A leucine on a helix, beside the exposed edge of a β-strand, lay at the center of the site on the target, a Halobacterial output domain-containing protein from Halorubrum. The binder was a nanobody (VHH).

Target sequence, possibly one domain of the protein: MSSVTAESGGHEAISETVRVEHGDADLSPSRAVIEAVAGAAGVDPVDLADEAGVVLYDYVDLDALDTLVAGHSGSGVDISLSVAGYEVSVDATAAVAERTR

Starting nanobody: EVQLVESGGGLVQPGGSLTLSCAASGFTFSSYFMAWYRQAPGKKRELVAGIFKDGGTLYMDSVKGRFTISRDNAKNSVYLQMNSLRAEDTAVYYCAADDLRGGLEEYWGQGTLVTVSS

The two are predicted to dock like this:
């Protein structure tokens, strides 16, 4: 079924939409953003700057992101960021990144 | 002394638009998360929209798509463009500033009233 995570609408349009869940003890919202962007860029997170040219701290205060999600987890918050050609959304459960080129 | 001064509130018809402004002084504006909160009579103050120092935005679901937050660091100002206003948007709107570093630096304005009524 189309219940697989790859819910792309067409086969040549937007290449990758990556969703990373957070909220357990081992993955913060900010880490989920790093993982989602790296996934959408097709690189490992440690290579994000060197291979994709993305330095997340230039676009978003990651500690501030964690504070805001923690403070509003029950309220239907939606955080939207534009990071070096990626649109990123963050809510209380997940980060989603998508290349917008 | 820290000051946040809101302006732009008023009476507007449903479907109308209004722009709120907040002028800030007494702190390093460009380093702060800026936000708009609102409080309707008999309700808790609730977050409406925010903007990170780096330009990322936060919207609550109730206003996403209708409200736009922006900031001008050169003018130490934050703005809320409110479109497609509804009766349930009636509230006192407060500008707030927070450095989000786990400290207790949170500043509030006095509020500006927005009334959406025919």
């Amino acid at each position: 079924m189309s219940s697989v995570t790859a819910e792309s609408g067409g086969h040549e349009a937007i290449s990758e939409t990556v969703r990373v869940e957070h909220g357990d003890a081992d993955l913060s919202p900010s880490r989920a953003v790093i993982e989602a962007v790296a996934g959408a860029a097709g690189v490992d997170p440690v290579d994000l700057a060197d291979e994709a040219g993305v330095v997340l701290y230039d676009y978003v205060d990651l500690d501030a992101l964690d504070t805001l999600v923690a403070g509003h987890s029950g309220s239907g918050v939606d955080i939207s960021l534009s990071v070096a050609g990626y649109e990123v959304s963050v809510d209380a459960t997940a980060a989603v990144a998508e290349r917008t080129r | 002394e820290v000051q946040l001064v809101e302006s732009g509130g008023g009476l507007v018809q449903p479907g109308g638009s209004l722009t709120l402004s907040c002028a800030a002084s007494g702190f390093t504006f460009s380093s702060y998360f800026m936000a708009w909160y609102r409080q309707a009579p008999g309700k808790k103050r609730e977050l409406v929209a925010g903007i990170f120092k780096d330009g990322g935005t936060l919207y609550m679901d109730s206003v996403k798509g209708r409200f736009t937050i922006s900031r001008d660091n050169a003018k130490n100002s934050v703005y809320l463009q409110m479109n497609s206003l509804r009766a349930e948007d009636t509230a006192v709107y407060y500008c707030a500033a927070d450095d989000l570093r786990g400290g207790l630096e949170e500043y509030w304005g006095q509020g500006t009233l927005v009334t959406v009524s025919s």

Residues were numbered sequentially along each chain, without an antibody numbering scheme. Every structure, and every gain, loss or lack of change, was estimated by computation rather than measured.

In the starting model, binder Phe33, Phe52, Leu58 and Leu100 gathered around that leucine, target Leu68. Binder Thr57, Tyr59 and Asp61 ran alongside the strand, forming backbone hydrogen bonds with target Ser80, Asp78 and Gly76, respectively. Each trial made one substitution in the parent sequence, the best design up to that point.

## Trial 1: p.Leu58Tyr

The substitution p.Leu58Tyr, in CDR2, gave a far poorer predicted binder. Leucine had nestled against target Leu68, Val77 and Ile79, between helix and strand, whereas the tyrosine variant could not be placed with confidence. A rigid ring with a polar tip probably fitted this aliphatic surface badly.

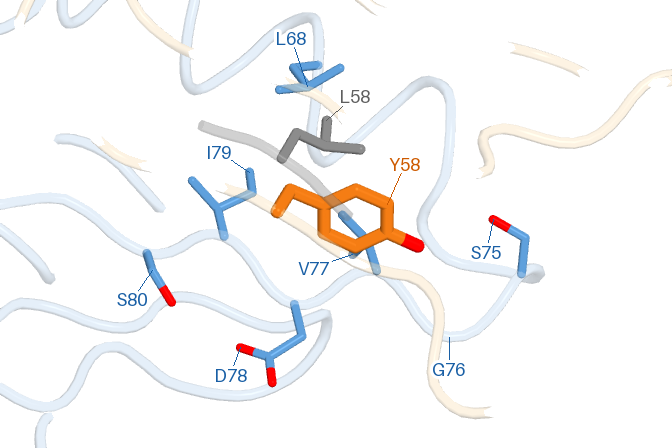
The p.Leu58Tyr site, with the old side chain gray, the new one orange and target residues, including Leu68, Val77 and Ile79, blue. In every panel, a dashed line is a polar contact in that particular model; the discussion ignores those that don't recur across predictions.

## Trial 2: p.Asp54Ala

The calculation favored p.Asp54Ala, also in CDR2. Both aspartate and alanine rested against target Tyr59, so the contacts alone did not explain the gain. A carboxylate is costly to withdraw from water, and a methyl group may have been an easier neighbor for the aromatic ring. Ala54 entered the parent sequence.

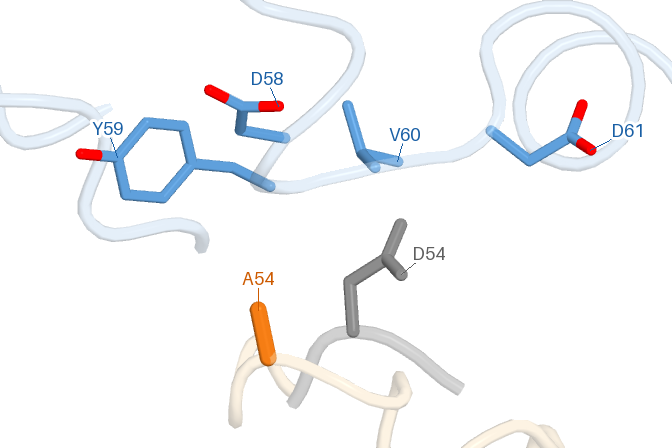
The p.Asp54Ala substitution beside target Asp58, Tyr59, Val60 and Asp61.

## Trial 3: p.Phe52His

Predicted affinity fell sharply with p.Phe52His. This CDR2 phenylalanine had touched target Val60, Leu68, Ile79 and Leu81, a hydrophobic cluster drawn from loop, helix and strand. With histidine, no reliable complex emerged. Its smaller, more polar ring presumably covered the cluster less well and brought nitrogens that needed hydrogen-bond partners.

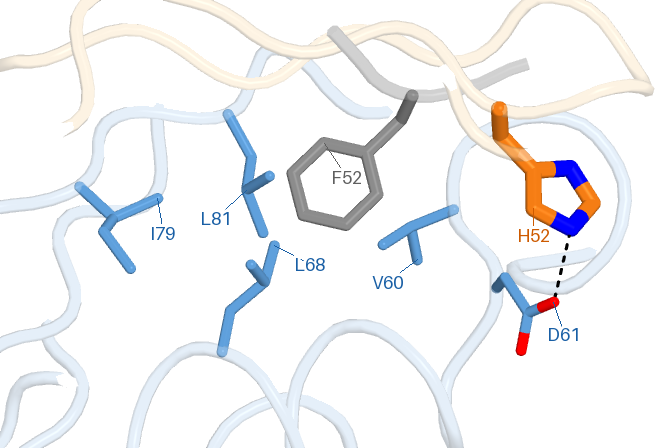
The p.Phe52His site with target Val60, Leu68, Ile79 and Leu81.

## Trial 4: p.Tyr59Ala

The CDR2 variant p.Tyr59Ala ranked far lower. Binder Tyr59 had shared a backbone hydrogen bond with target Asp78, but alanine only grazed target Asp78, Ile79 and Ser80. Binder Met60 also lost contact with target His72, and binder Asp61 came near the like charge of target Asp78. Because alanine can make the same backbone bond, the tyrosine side chain may have served to hold this segment in position.

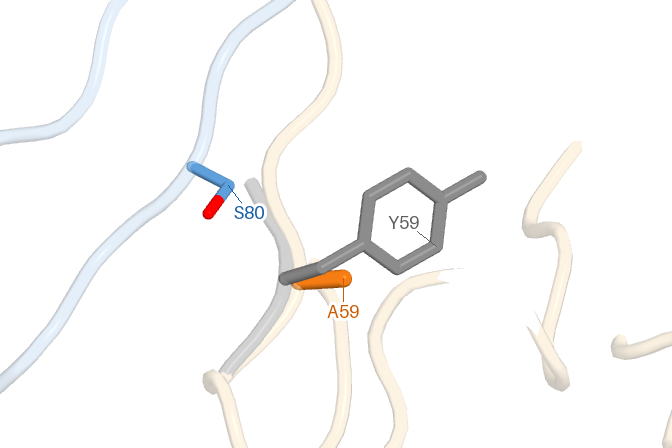
The p.Tyr59Ala site near target Ser80, with the old binder laid onto the new pose.

## Trial 5: p.Phe52Trp

Enlarging the CDR2 ring through p.Phe52Trp was predicted to diminish binding greatly. Phenylalanine's fit against target Val60, Leu68, Ile79 and Leu81 gave way to an uncertain arrangement. Together with the histidine result, this suggested that aromatic character was insufficient, and that the cluster required a wholly nonpolar ring of about phenylalanine's size.

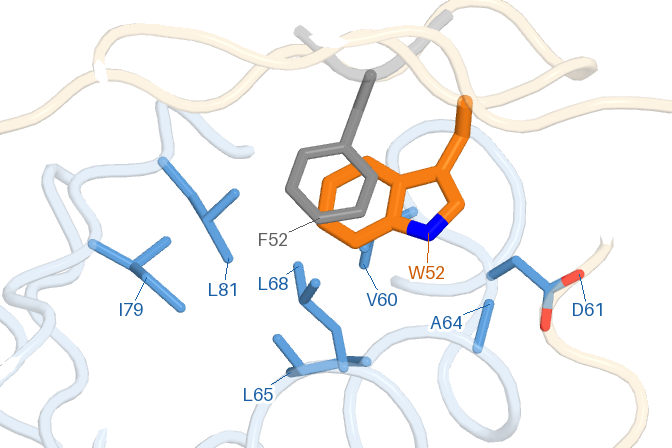
The p.Phe52Trp substitution among target Val60, Leu65, Leu68, Ile79 and Leu81.

## Trial 6: p.Thr57Ala

The substitution p.Thr57Ala was strongly disfavored by the calculation. The backbone of this CDR2 threonine had bonded to that of target Ser80, and the alanine variant had no well-defined placement. Threonine branches at its β-carbon, which restricts the neighboring main chain, so trimming it may have loosened the geometry needed for pairing.

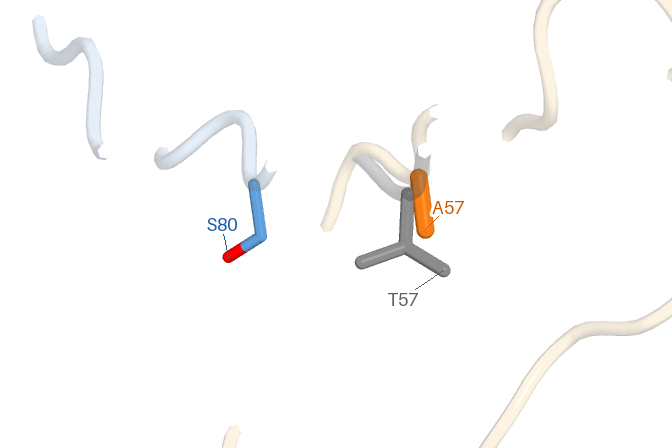
The p.Thr57Ala site opposite target Ser80.

## Trial 7: p.Thr57Ser

With p.Thr57Ser, the nanobody was a much poorer predicted binder. Serine retained a hydroxyl group, yet the complex, with its backbone bond to target Ser80, was no longer modelled convincingly. The two residues differ only by a methyl group, which pointed to threonine's branched shape as the likely requirement.

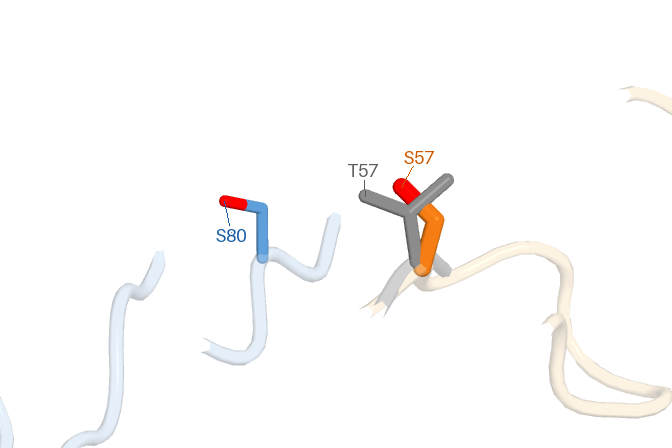
The p.Thr57Ser variant laid onto the earlier design's pose, near target Ser80.

## Trial 8: p.Leu58Phe

A large fall in predicted affinity followed p.Leu58Phe. Leucine's contacts with target Leu68, Val77 and Ile79 had no dependable counterpart in the variant. Since phenylalanine lacks tyrosine's hydroxyl, polarity alone could not account for trial 1. The bulk and flatness of the ring were the more probable obstacles.

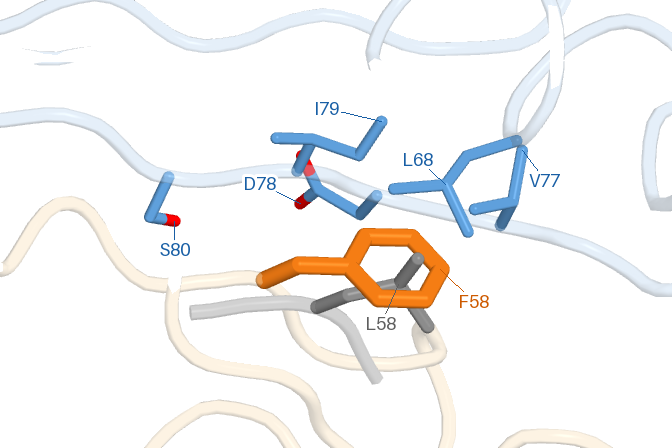
The p.Leu58Phe substitution beside target Leu68, Val77 and Ile79.

## Trial 9: p.Leu100Val

In CDR3, p.Leu100Val was predicted to boost binding. In the parent sequence's model, Leu100 had leaned only on target Ala64. Valine kept that contact and added target Asp61, while binder Phe52 lost touch with target Ile79. Valine may have sat more comfortably against the start of the helix, although this exchange of contacts left the cause uncertain. Val100 was carried forward with Ala54.

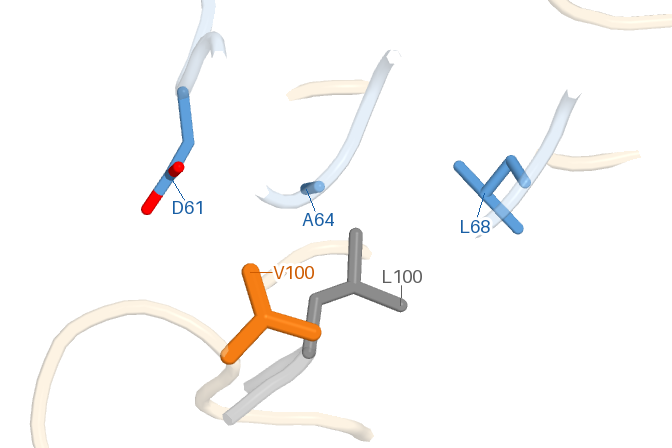
The p.Leu100Val site with target Asp61, Ala64 and Leu68.

## Trial 10: p.Arg101Gly

Predicted affinity was essentially unchanged by p.Arg101Gly. The CDR3 arginine had lain against target Asp61 and formed a salt bridge with it. Glycine instead made a hydrogen bond from its backbone to target Thr67, and binder Phe52 regained target Ile79. These changes may have offset one another, or the salt bridge may have contributed little, as is common near solvent. The parent sequence kept Arg101.

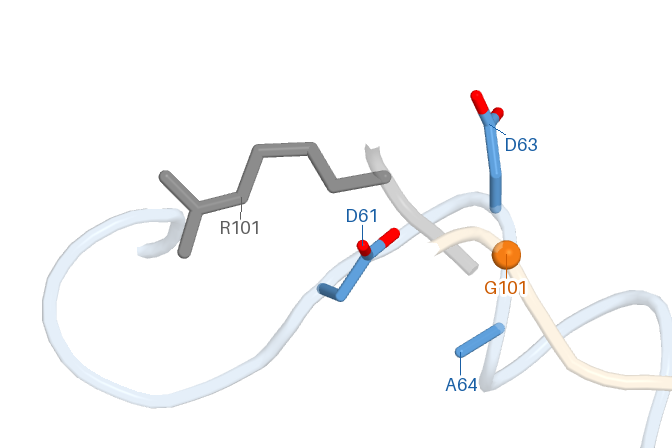
The p.Arg101Gly site near target Asp61, Asp63 and Ala64, with the old binder laid onto the new pose.

## Trial 11: p.Leu58Asn

The calculation heavily disfavored p.Leu58Asn. Asparagine resembles leucine in size and branching, but it offered an amide to the surface formed by target Leu68, Val77 and Ile79, and the variant's position on the target was unresolved. Suitable size evidently had to be accompanied by hydrophobic character.

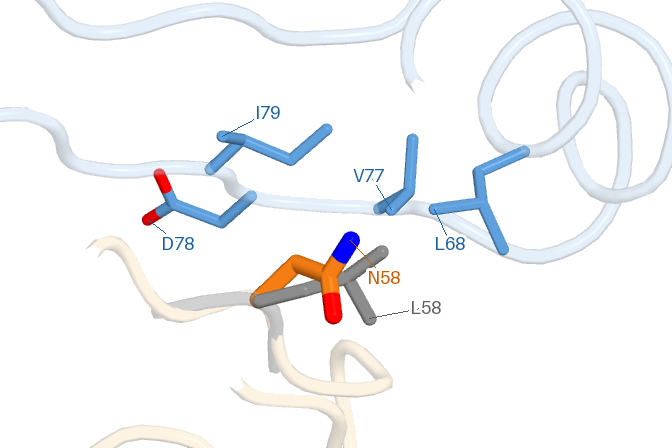
The p.Leu58Asn variant laid onto the earlier design's pose, beside target Leu68, Val77 and Ile79.

## Trial 12: p.Lys53Leu

The CDR2 substitution p.Lys53Leu ranked lower than the parent sequence. Lysine had formed a hydrogen bond to the backbone of target Tyr57, whereas leucine merely brushed target Asp61. A long, flexible side chain ending in an amino group can reach a backbone carbonyl, and losing that reach and donor plausibly caused the decline.

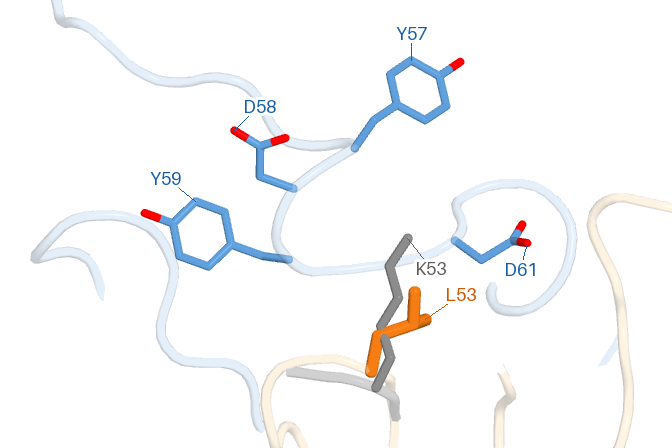
The p.Lys53Leu site with target Tyr57, Asp58, Tyr59 and Asp61.

## Trial 13: p.Leu58Trp

Introducing p.Leu58Trp produced a far poorer predicted binder. Where leucine had fitted among target Leu68, Val77 and Ile79, tryptophan yielded no trustworthy model of the interface. The result agreed with those for tyrosine and phenylalanine, and implied that there was too little room for a ring between helix and strand.

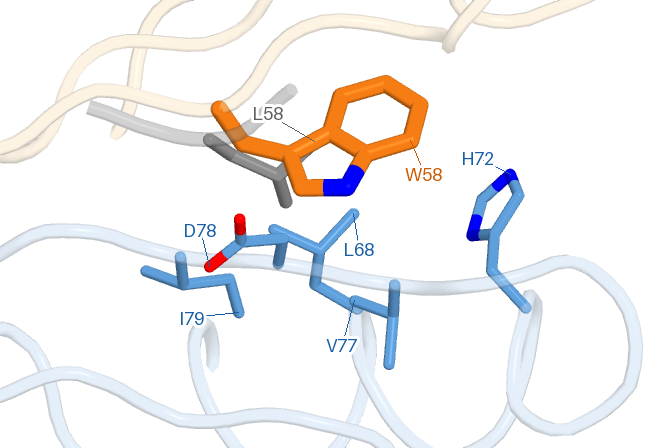
The p.Leu58Trp substitution among target Leu68, His72, Val77 and Ile79.

## Trial 14: p.Ala54Ser

Binding was predicted to diminish with p.Ala54Ser. Serine preserved alanine's contact with target Tyr59 and added a hydrogen bond to that residue's backbone, while binder Phe52 recovered target Ile79. These contacts did not explain the loss. Possibly the new bond failed to repay the cost of removing water from the hydroxyl.

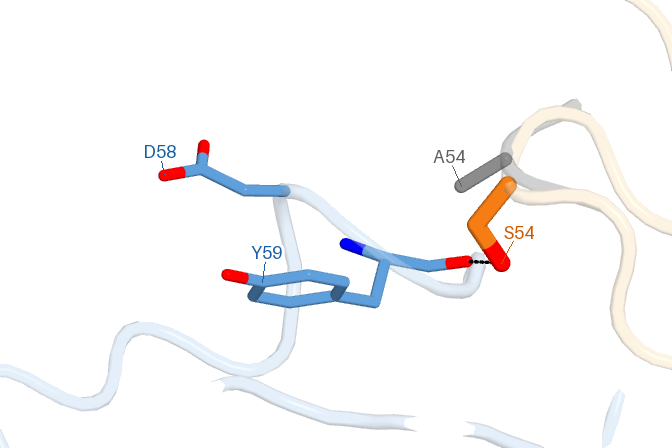
The p.Ala54Ser site beside target Asp58 and Tyr59.

## Trial 15: p.Ala54Asp

The reversion p.Ala54Asp, now in the presence of Val100, ranked much lower. Either residue touched target Tyr59, so the contacts again offered no distinction. The direction matched trial 2 and, with the serine result, suggested a preference for a nonpolar group. The negative charge of nearby target Asp58 may have added to aspartate's penalty.

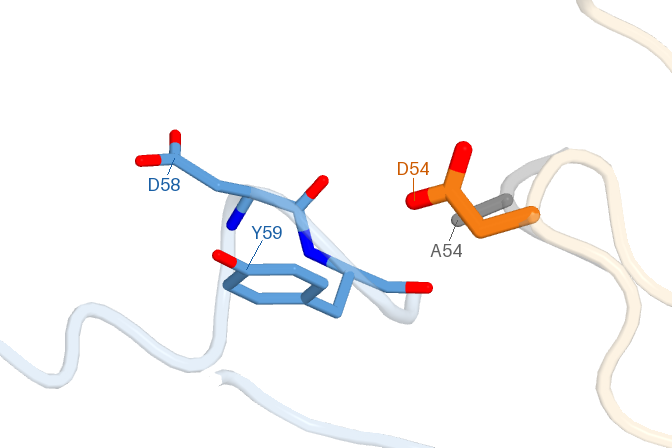
The p.Ala54Asp substitution next to target Asp58 and Tyr59.

## Trial 16: p.Val100Tyr

Predicted affinity rose with p.Val100Tyr. Valine had met target Asp61 and Ala64, whereas tyrosine lay along the helix against Ala64, Thr67 and Leu68. Binder Phe52 also resumed contact with target Ile79. The broad ring probably covered the helix face more fully. Size alone was not the explanation, since the smaller valine had outranked leucine. Tyr100 replaced Val100 in the parent sequence.

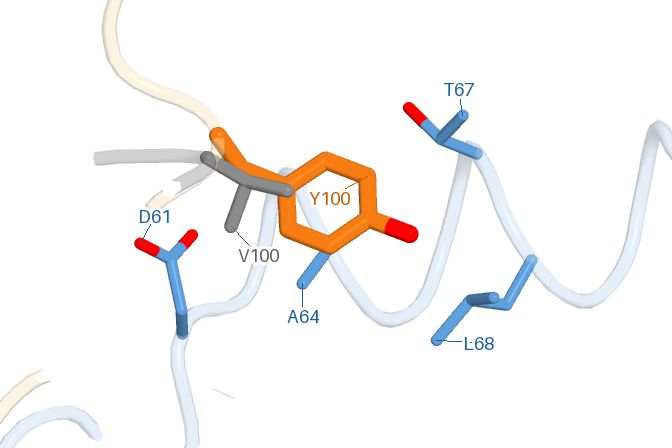
The p.Val100Tyr site with target Asp61, Ala64, Thr67 and Leu68.

## Trial 17: p.Thr57Tyr

The substitution p.Thr57Tyr was disfavored by the calculation, and by a wide margin. Tyrosine maintained threonine's backbone hydrogen bond with target Ser80 and also pressed against that residue, so no lost contact accounted for the result. Like alanine and serine, however, it lacked the β-branch that may have shaped this part of CDR2.

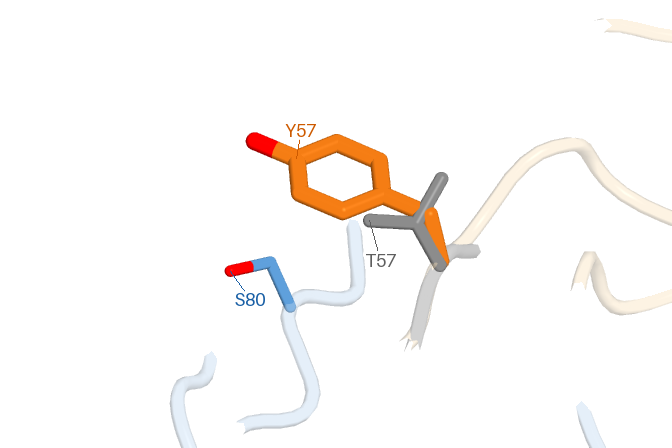
The p.Thr57Tyr substitution opposite target Ser80.

## The final design and the target's preferences

The best design was that of trial 16. It differed from the start by p.Asp54Ala and p.Leu100Tyr, the latter reached by way of valine, and was a far better predicted binder with a confidently modelled interface.

Final nanobody: EVQLVESGGGLVQPGGSLTLSCAASGFTFSSYFMAWYRQAPGKKRELVAGIFKAGGTLYMDSVKGRFTISRDNAKNSVYLQMNSLRAEDTAVYYCAADDYRGGLEEYWGQGTLVTVSS

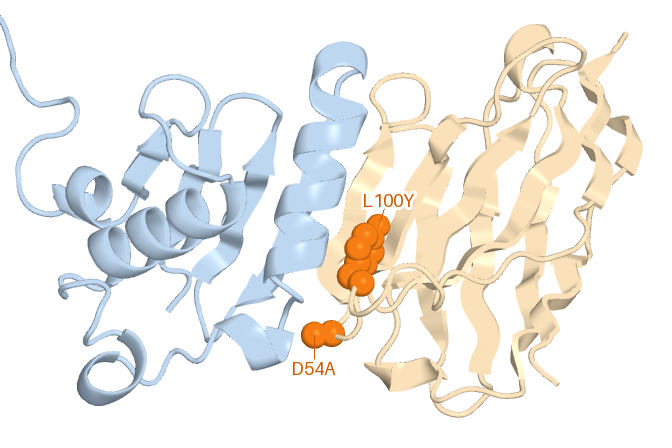
The whole final complex, with the target pale blue, the binder pale orange and the changed side chains, Ala54 and Tyr100, as orange spheres.

The predictions favored a closely fitted hydrophobic center around target Leu68. This meant phenylalanine at binder position 52, reaching target Val60, Ile79 and Leu81, and leucine at 58, against target Val77 and Ile79. On the helix face, tyrosine was the best residue tried at binder position 100. Beside target Tyr59 and Tyr57, the preferences were a small nonpolar residue at binder position 54 and a long hydrogen-bond donor, lysine, at 53. The salt bridge from binder Arg101 appeared dispensable when tested alongside Val100.

The predictions also favored backbone pairing along the target strand, with β-branched threonine at binder position 57 and tyrosine at 59. Those side chains mattered even though the hydrogen bonds belonged to the main chain. Binder Phe33 and the framework residues Leu47, Met60, Asp61 and Lys64, the last in a salt bridge with target Asp78, completed the modelled interface but were never varied.

By the same calculations, the changes to avoid in the binder were aromatic or polar residues at 58, a larger or more polar ring at 52, serine or aspartate at 54, and loss of the donor at 53, the branch at 57 or the ring at 59.